# Minibinder design against an Actinomycetes hemerythrin-like protein

A lone tryptophan sits near the C-terminus of the target, a hemerythrin-like domain-containing protein from Actinomycetes, on a helix that mixes hydrophobic and charged side chains.

Target sequence: MTTTQQDQDVIELLCDQHNEIKSLFAEVRSTTGEDRKHAFHQLVRLLAVHESAEELIVHPASRHDASDAVVDACLHEENEAKRELTNLYALGTDAHDFDEVFAAFERKVIAHATHEEQQEFPVLRRNTDPAKLRRMAGAVRAAEAVAPTRPHAGMGESAKTMVLVGPPMAIFDRTRDAVRDWHRKANR

Starting minibinder, 64 residues: SESYEEIFGIYGVEELMEDLKKFLTKEEKEKLESLADKVESEEDQKKFIAYLISLFQKHIVLGN

Co-folded model of the target and the binder:
């Protein structure tokens, strides 16, 4: 039994995504070859959409209630992570030093997630009522549905393939179709 | 296709859009519908996406 009205708030959503990110890091560490490449591409997509949603929705809301210093630190960490992820993506999962570079990246991402969970999210929860936290979860889901699946412009052939075929297109289509259905309902 | 919906927790996209709809003005709703109907190119997709995000920011992040 799951509730169709499970009222997940934005903090629960982001923490669940942090756990999903940790699981993908573990999967990349424990695999090789094509399995590793697949897991790494899934990790890249999740990080890209997760960070975009935080930049568009979460940090602006937190800035009002948390100190500018906390939010600025989180934004700085996210910008560093994007640059490192781009470098790691260009390096490739078959590179001799991939494991070392990946492990360092993982530690930074985990530390960043912990920083948010310990410094930003508690203040946001304390100063934002539950109904708004649920609406923010919706905004994050919408932003992730339409966000780019890569953090920035380190272009390669696999990056173009991910954009053309990836999950954002399927979710985009569902979102567009949901809006188009508003017209049909209105005419009934 | 990949299990994107399971990874990002977007199981109820249709529910989310109905929730957003409750906060939109008539004009905002009509514009979003128009953009959804006109999507033919990547540029059209970007216009729809940009407007949708702005509505979530306006009504969910900054509004009550």
């Amino acid at each position: 039994m799951t509730t169709t009205q499970q009222d997940q708030d934005v903090i629960e959503l982001l923490c669940d995504q942090h756990n999903e990110i940790k699981s993908l890091f573990a999967e990349v560490r424990s695999t090789t070859g094509e399995d590793r490449k697949h897991a790494f591409h899934q990790l890249v997509r999740l990080l890209a959409v997760h960070e975009s949603a935080e930049e568009l929705i979460v940090h602006p809301a937190s800035r009002h209630d948390a100190s500018d210093a906390v939010v600025d630190a989180c934004l700085h960490e996210e910008n560093e992570a994007k640059r490192e992820l781009t470098n790691l993506y260009a390096l490739g999962t078959d590179a001799h030093d991939f494991d070392e570079v990946f492990a360092a990246f993982e530690r930074k991402v985990i530390a960043h997630a912990t920083h948010e969970e310990q410094q930003e999210f508690p203040v946001l929860r304390r100063n934002t009522d539950p109904a708004k936290l649920r609406r923010m979860a919706g905004a994050v889901r919408a932003a992730e549905a339409v966000a780019p699946t890569r953090p920035h412009a380190g272009m390669g052939e696999s990056a173009k393939t991910m954009v053309l075929v990836g999950p954002p297109m399927a979710i985009f289509d569902r979102t567009r179709d949901a809006v188009r259905d508003w017209h049909r309902k209105a005419n009934r | 296709s990949e299990s994107y919906e399971e990874i990002f927790g977007i199981y109820g996209v249709e529910e989310l859009m109905e929730d957003l709809k409750k906060f939109l003005t008539k004009e905002e709703k009509e514009k979003l519908e128009s953009l959804a109907d006109k999507v033919e190119s990547e540029e059209d997709q970007k216009k729809f996406i940009a407007y949708l995000i702005s509505l979530f920011q306006k009504h969910i992040v900054l509004g009550n």

All structures and binding outcomes here come from computation, not from experiment. Each variant is made from the best binder so far, called the template, and compared with it.

## Binder helix 4 and the C-terminal end

Q57R replaces a glutamine in helix 4 of the starting design, which cannot be placed reliably on the target. The variant is predicted to bind about as well. Its placement is just as uncertain, and the template stays.

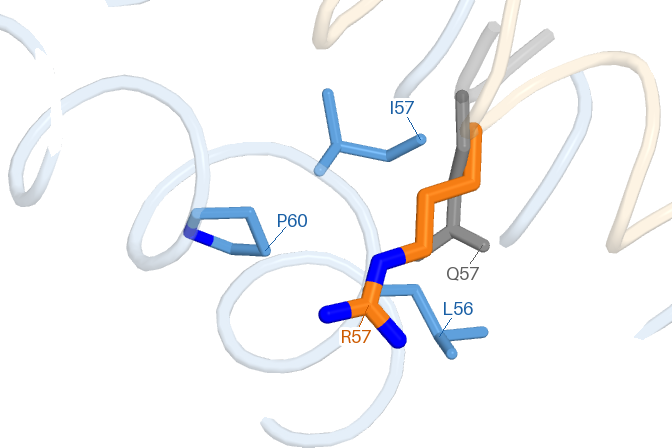
Q57R near target Leu56, Ile57 and Pro60, with the old side chain gray, the new one orange and target residues blue. Here and below, any dashes link polar atoms that lie close in one sampled model; the description keeps to bonds found in a majority of the models.

L62Y changes a leucine farther along the helix, whose partners are likewise unknown. This variant is expected to be a stronger binder and becomes the template. Tyr62 rests against target His64, where its ring may help settle the binder in one position.

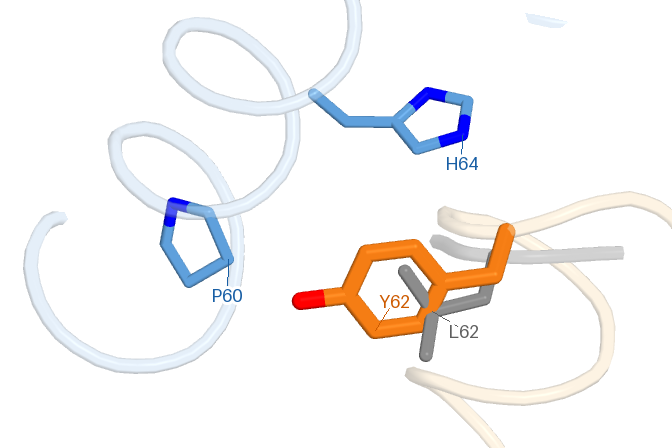
L62Y beside target Pro60 and His64.

I49G removes a helix 4 side chain that lies against target Val146 and Phe172. The variant is predicted to bind better, and Gly49 is kept. Glycine only grazes Val146, but contacts rearrange elsewhere: binder Tyr4, Ile10 and Leu16 meet target Arg45, Ile171 and Ala142, respectively, while links to target Glu144 and a salt bridge to Arg174 disappear. Less bulk may let the whole binder seat differently.

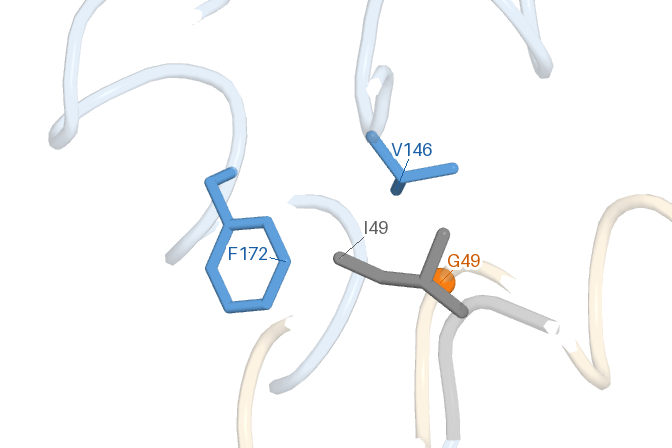
I49G opposite target Val146 and Phe172.

## Around target Trp182 and Val146

E33V replaces a helix 3 glutamate that leans on target Trp182. A stronger binder is expected, and the mutation joins the template. Val33 touches both Trp182 and target His183, suggesting that a compact nonpolar group suits these rings.

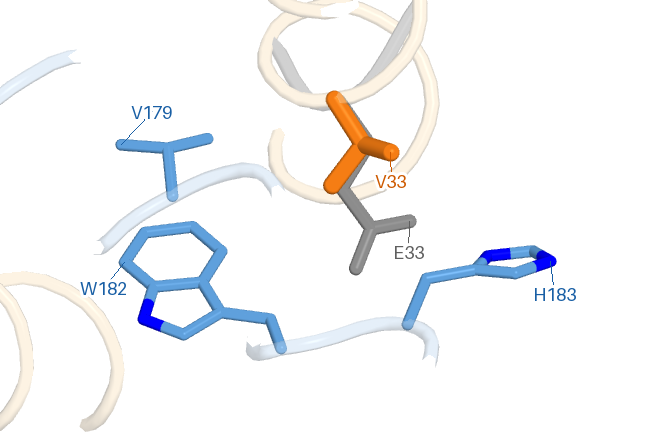
E33V with target Val179, Trp182 and His183.

E15Y/G49Q changes a helix 2 glutamate hydrogen-bonded to target Gln6, along with the glycine beside target Val146. The pair is predicted to bind worse and is dropped. Tyr15 finds no steady partner, while Gln49 contacts target Val146 and Phe172 and hydrogen-bonds to the Val146 backbone. Either the lost Gln6 bond or renewed bulk at position 49 could be responsible.

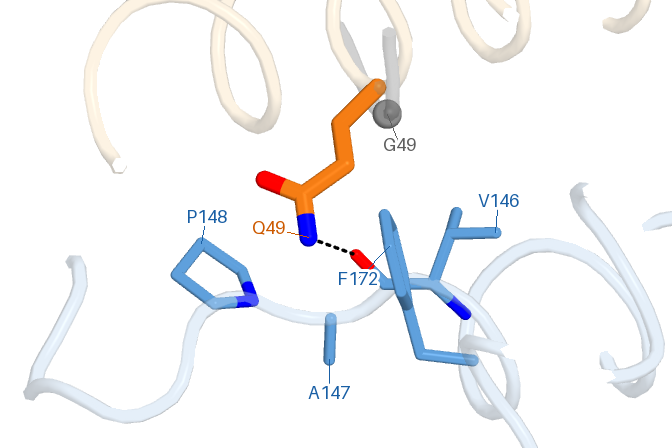
G49Q near target Val146, Pro148 and Phe172.

L16A/M17I alters neighbors in helix 2: the leucine touches target Gly138 and Arg141, and the methionine touches target Thr175, Ala178 and Val179. The variant is predicted to bind better, so both mutations carry forward. Ala16 retains only Gly138, while Ile17 keeps methionine's partners and adds target Trp182. The helix may fit more snugly, though neither mutation can be credited from this pair alone.

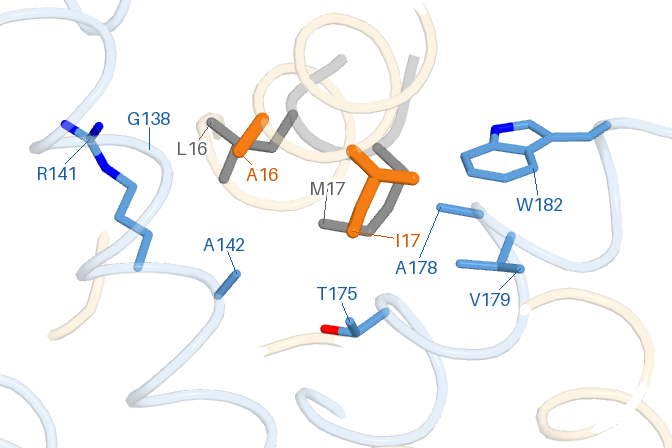
L16A/M17I among target Gly138, Arg141, Thr175, Ala178, Val179 and Trp182.

V33E/F48W restores glutamate beside target Trp182 and enlarges a helix 4 phenylalanine lying against target Phe172, Thr175, Arg176 and Val179. Predicted binding is about the same, and the template stands. Glu33 still touches Trp182, and Trp48 extends to target Val146. Since valine was preferred at position 33 earlier, the larger ring may be offsetting a loss, but F48W is not tested alone.

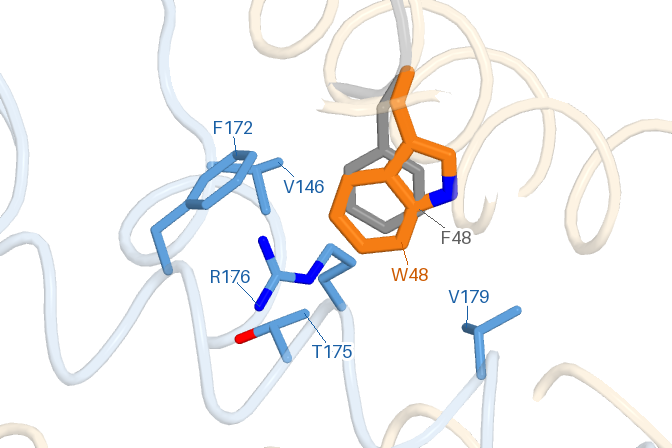
F48W against target Val146, Phe172, Thr175, Arg176 and Val179.

L32R substitutes arginine for a helix 3 leucine in contact with target Val179 and Trp182. The variant is expected to be a far weaker binder and is discarded. It no longer has a dependable placement, probably because this hydrophobic patch cannot accommodate a long, charged side chain.

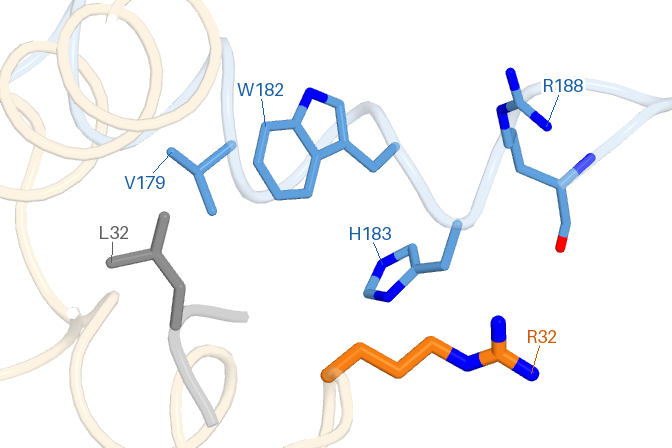
L32R, laid onto the earlier design's pose, near target Val179, Trp182 and His183.

I17M returns methionine to the position where isoleucine meets target Thr175, Ala178, Val179 and Trp182. The variant is predicted to bind similarly, and Ile17 stays. Met17 keeps these partners except Val179. Either hydrophobic residue seems adequate, which points to L16A as the likelier source of the earlier gain.

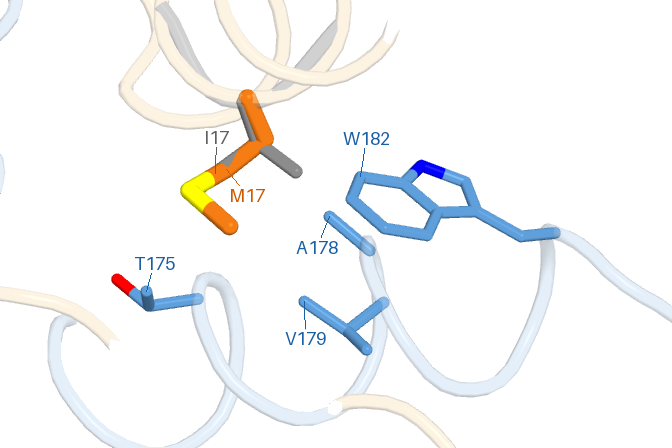
I17M facing target Thr175, Ala178, Val179 and Trp182.

## Binder helix 1 and the surrounding contacts

Y4F removes the hydroxyl from a helix 1 tyrosine that touches target Arg45, Val49, Pro167, Pro168 and Ile171. Expected binding is essentially unchanged, and the template keeps tyrosine. Phe4 still covers Arg45, Pro168 and Ile171, so the ring appears to matter more than its hydroxyl.

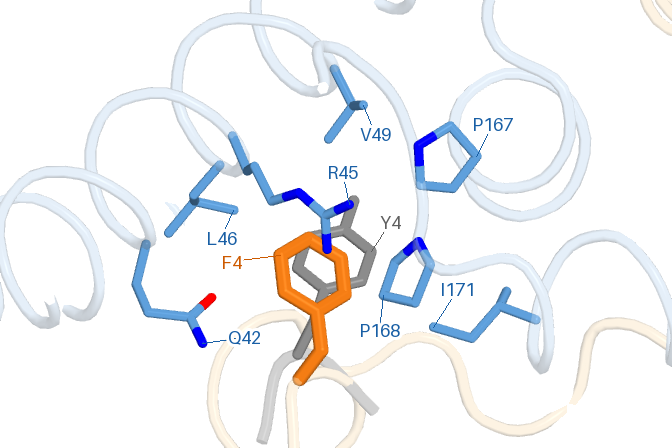
Y4F among target Arg45, Val49, Pro167, Pro168 and Ile171.

E6D/K21G shortens a helix 1 glutamate that brushes target Glu20 and removes a helix 2 lysine side chain lying on target Trp182. The pair is predicted to bind about as well and is not adopted. Asp6 has no lasting contact, Gly21 scarcely reaches Trp182, and binder Glu18 loses its hydrogen bond to that tryptophan. These interactions may be dispensable, or offset by a regained bond between binder Glu15 and target Gln6.

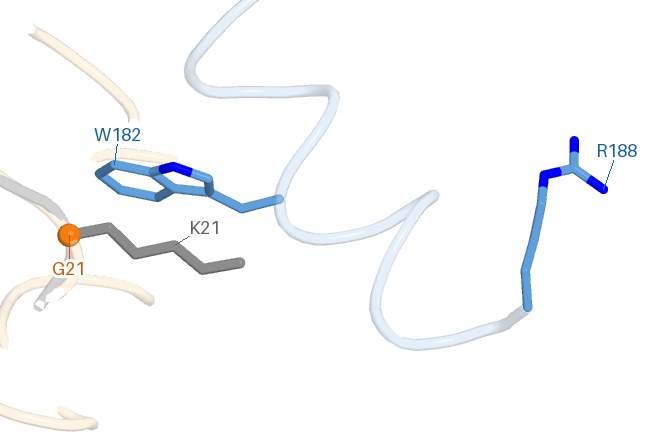
K21G beside target Trp182 and Arg188.

G49V puts a branched side chain where glycine skims target Val146. A weaker binder is expected, so glycine remains. Val49 presses on Val146, but binder Ile7 and Gln45 lose target Glu20 and Met169, respectively. Together with the isoleucine and glutamine results, this suggests that bulk here hinders the fit elsewhere.

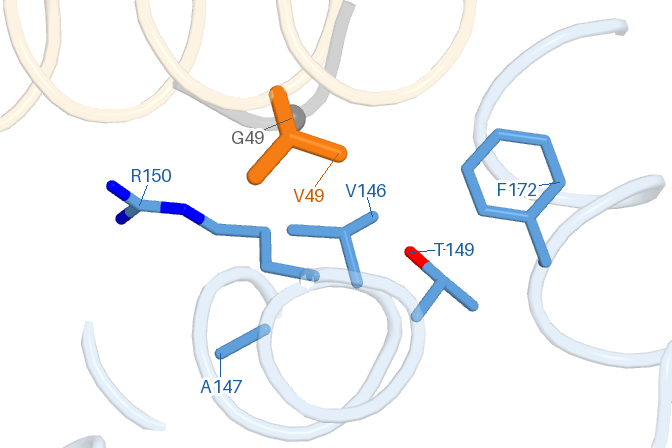
G49V near target Val146, Thr149 and Phe172.

I7N makes polar a helix 1 position that contacts target Glu20 and Leu46. The variant is predicted to bind much like the template, which is retained. Asn7 gives up both partners and only just reaches target Arg141. The contacts do not explain why this costs so little.

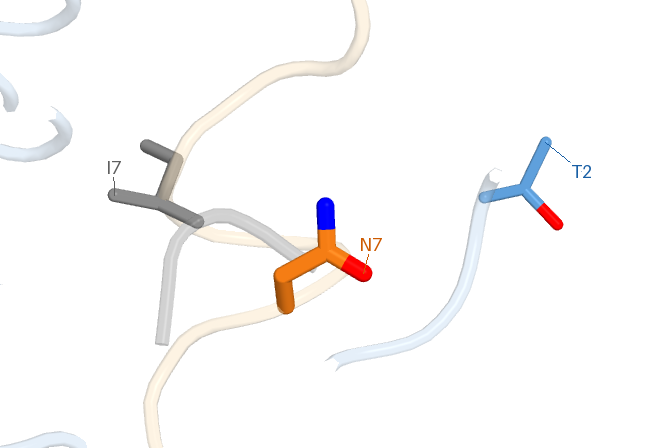
I7N near target Thr2, with the old binder laid onto the new pose.

Y4V/A36W shrinks the tyrosine on the target patch around Arg45, Pro168 and Ile171, and enlarges a helix 3 alanine set against target Val179 and Arg180. The combination is predicted to bind far worse and is rejected. Val4 holds only Pro168, and Trp36 contacts target Arg176 and Arg180, while binder Asp37 loses its salt bridge to Arg180. The missing ring, crowding at position 36, or both could account for the drop.

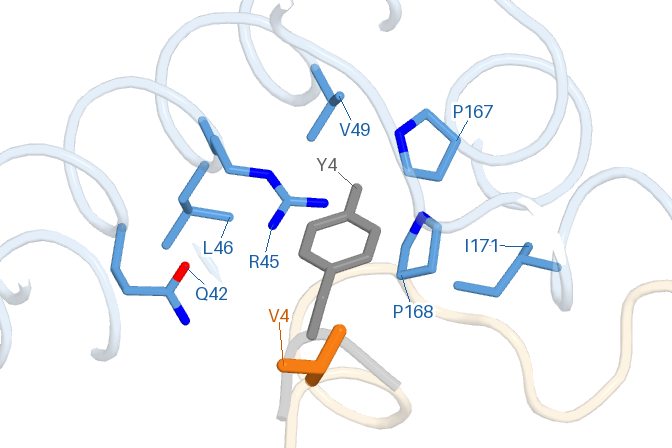
Y4V with target Arg45, Val49, Pro168 and Ile171.

## The flanks of the target's C-terminal helix

K29I replaces a helix 3 lysine that lies along target Trp182. No real change in binding is predicted, and lysine stays. Ile29 makes the same contact, presumably supplying the nonpolar surface that lysine's hydrocarbon stem already offers.

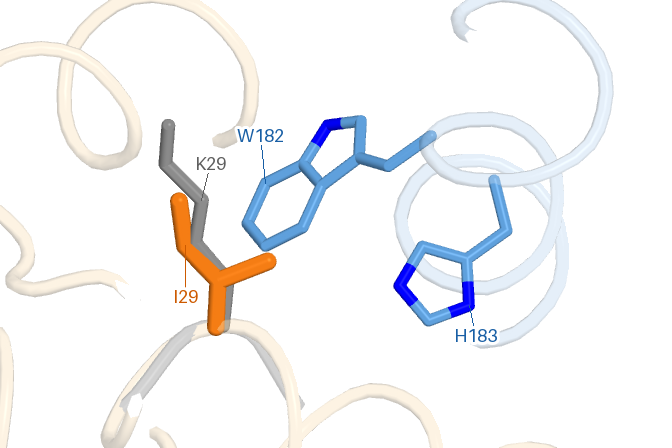
K29I next to target Trp182 and His183.

Y11W enlarges a helix 2 aromatic residue touching target Gln5. The variant is expected to be a comparable binder and is not carried forward. Trp11 contacts target Arg141 instead, apparently an even trade.

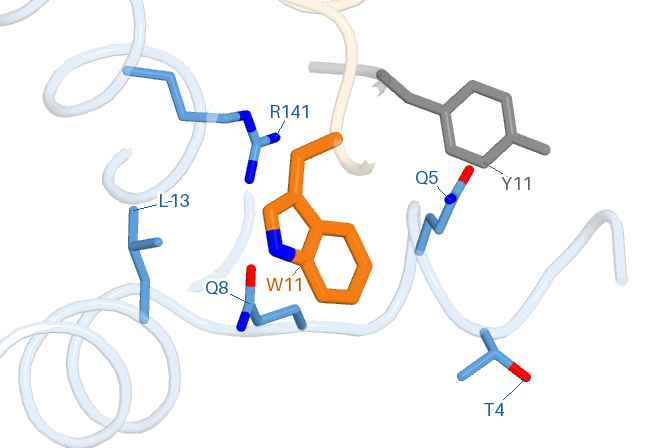
Y11W with target Gln5, Gln8 and Arg141.

F8Y/Y11E adds a hydroxyl to a helix 1 phenylalanine touching target Glu144 and Ile171, and replaces the tyrosine beside target Gln5. The pair is predicted to bind better and becomes the template. Tyr8 sits among target Arg45, Leu46, Val49, Pro168 and Ile171, Glu11 has no stable partner, and binder Tyr4 gains a hydrogen bond to target Gln42. The new seating of Tyr8 is a plausible cause, although the mutations are not separated. The gain comes despite binder Glu2 approaching the like-charged target Glu20.

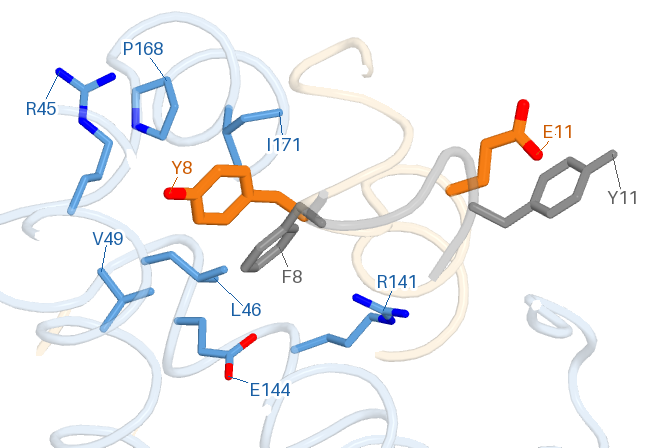
F8Y/Y11E with target Arg45, Leu46, Val49, Glu144, Pro168 and Ile171.

V39W changes a binder loop valine that rests on target Phe172 and Arg176. The variant is expected to be a much weaker binder, and valine is kept. Trp39 has the same partners, but binder Tyr4 loses target Gln42 and binder Tyr8 loses target Arg45. The large ring may shift the binder enough to disturb helix 1.

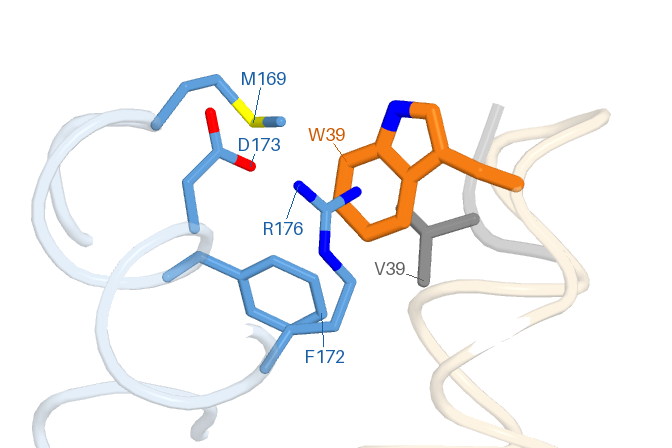
V39W among target Met169, Phe172, Asp173 and Arg176.

## The whole interface

The best design carries F8Y/Y11E/L16A/M17I/E33V/I49G/L62Y. It is predicted to bind far better than the start, with a confidently modelled interface.

Final sequence: SESYEEIYGIEGVEEAIEDLKKFLTKEEKEKLVSLADKVESEEDQKKFGAYLISLFQKHIVYGN

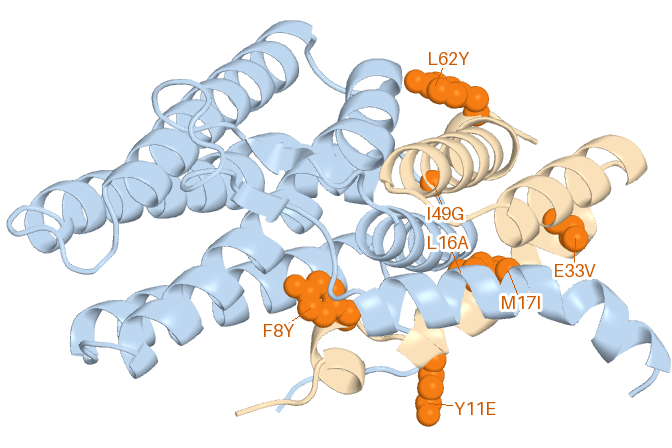
The final complex, with the target pale blue, the binder pale orange and side chains that differ from the start as orange spheres.

The predictions favor a hydrophobic binder face along the target helix from Ile171 to His183. Leu32, Val33 and isoleucine or methionine at position 17 cover the region around target Val179 and Trp182, while an aromatic residue at 48 and a compact Val39 meet target Phe172 and Arg176. Alongside, binder Glu14, Glu18 and Asp37 form salt bridges with target Arg174, Lys185 and Arg180, respectively, though none is mutated to test its worth.

They also favor aromatic rings at binder positions 4 and 8, near target Pro168 and Ile171, with glycine at 49 and probably alanine at 16 and 36. Tyr62 helps early, although it has no steady contact in the final model. Binder positions 6, 7, 11, 21 and 29 appear tolerant of the substitutions tried. The changes to avoid are charge at 32, a bulky ring at 39, added bulk at 49, and shrinking position 4 while enlarging 36.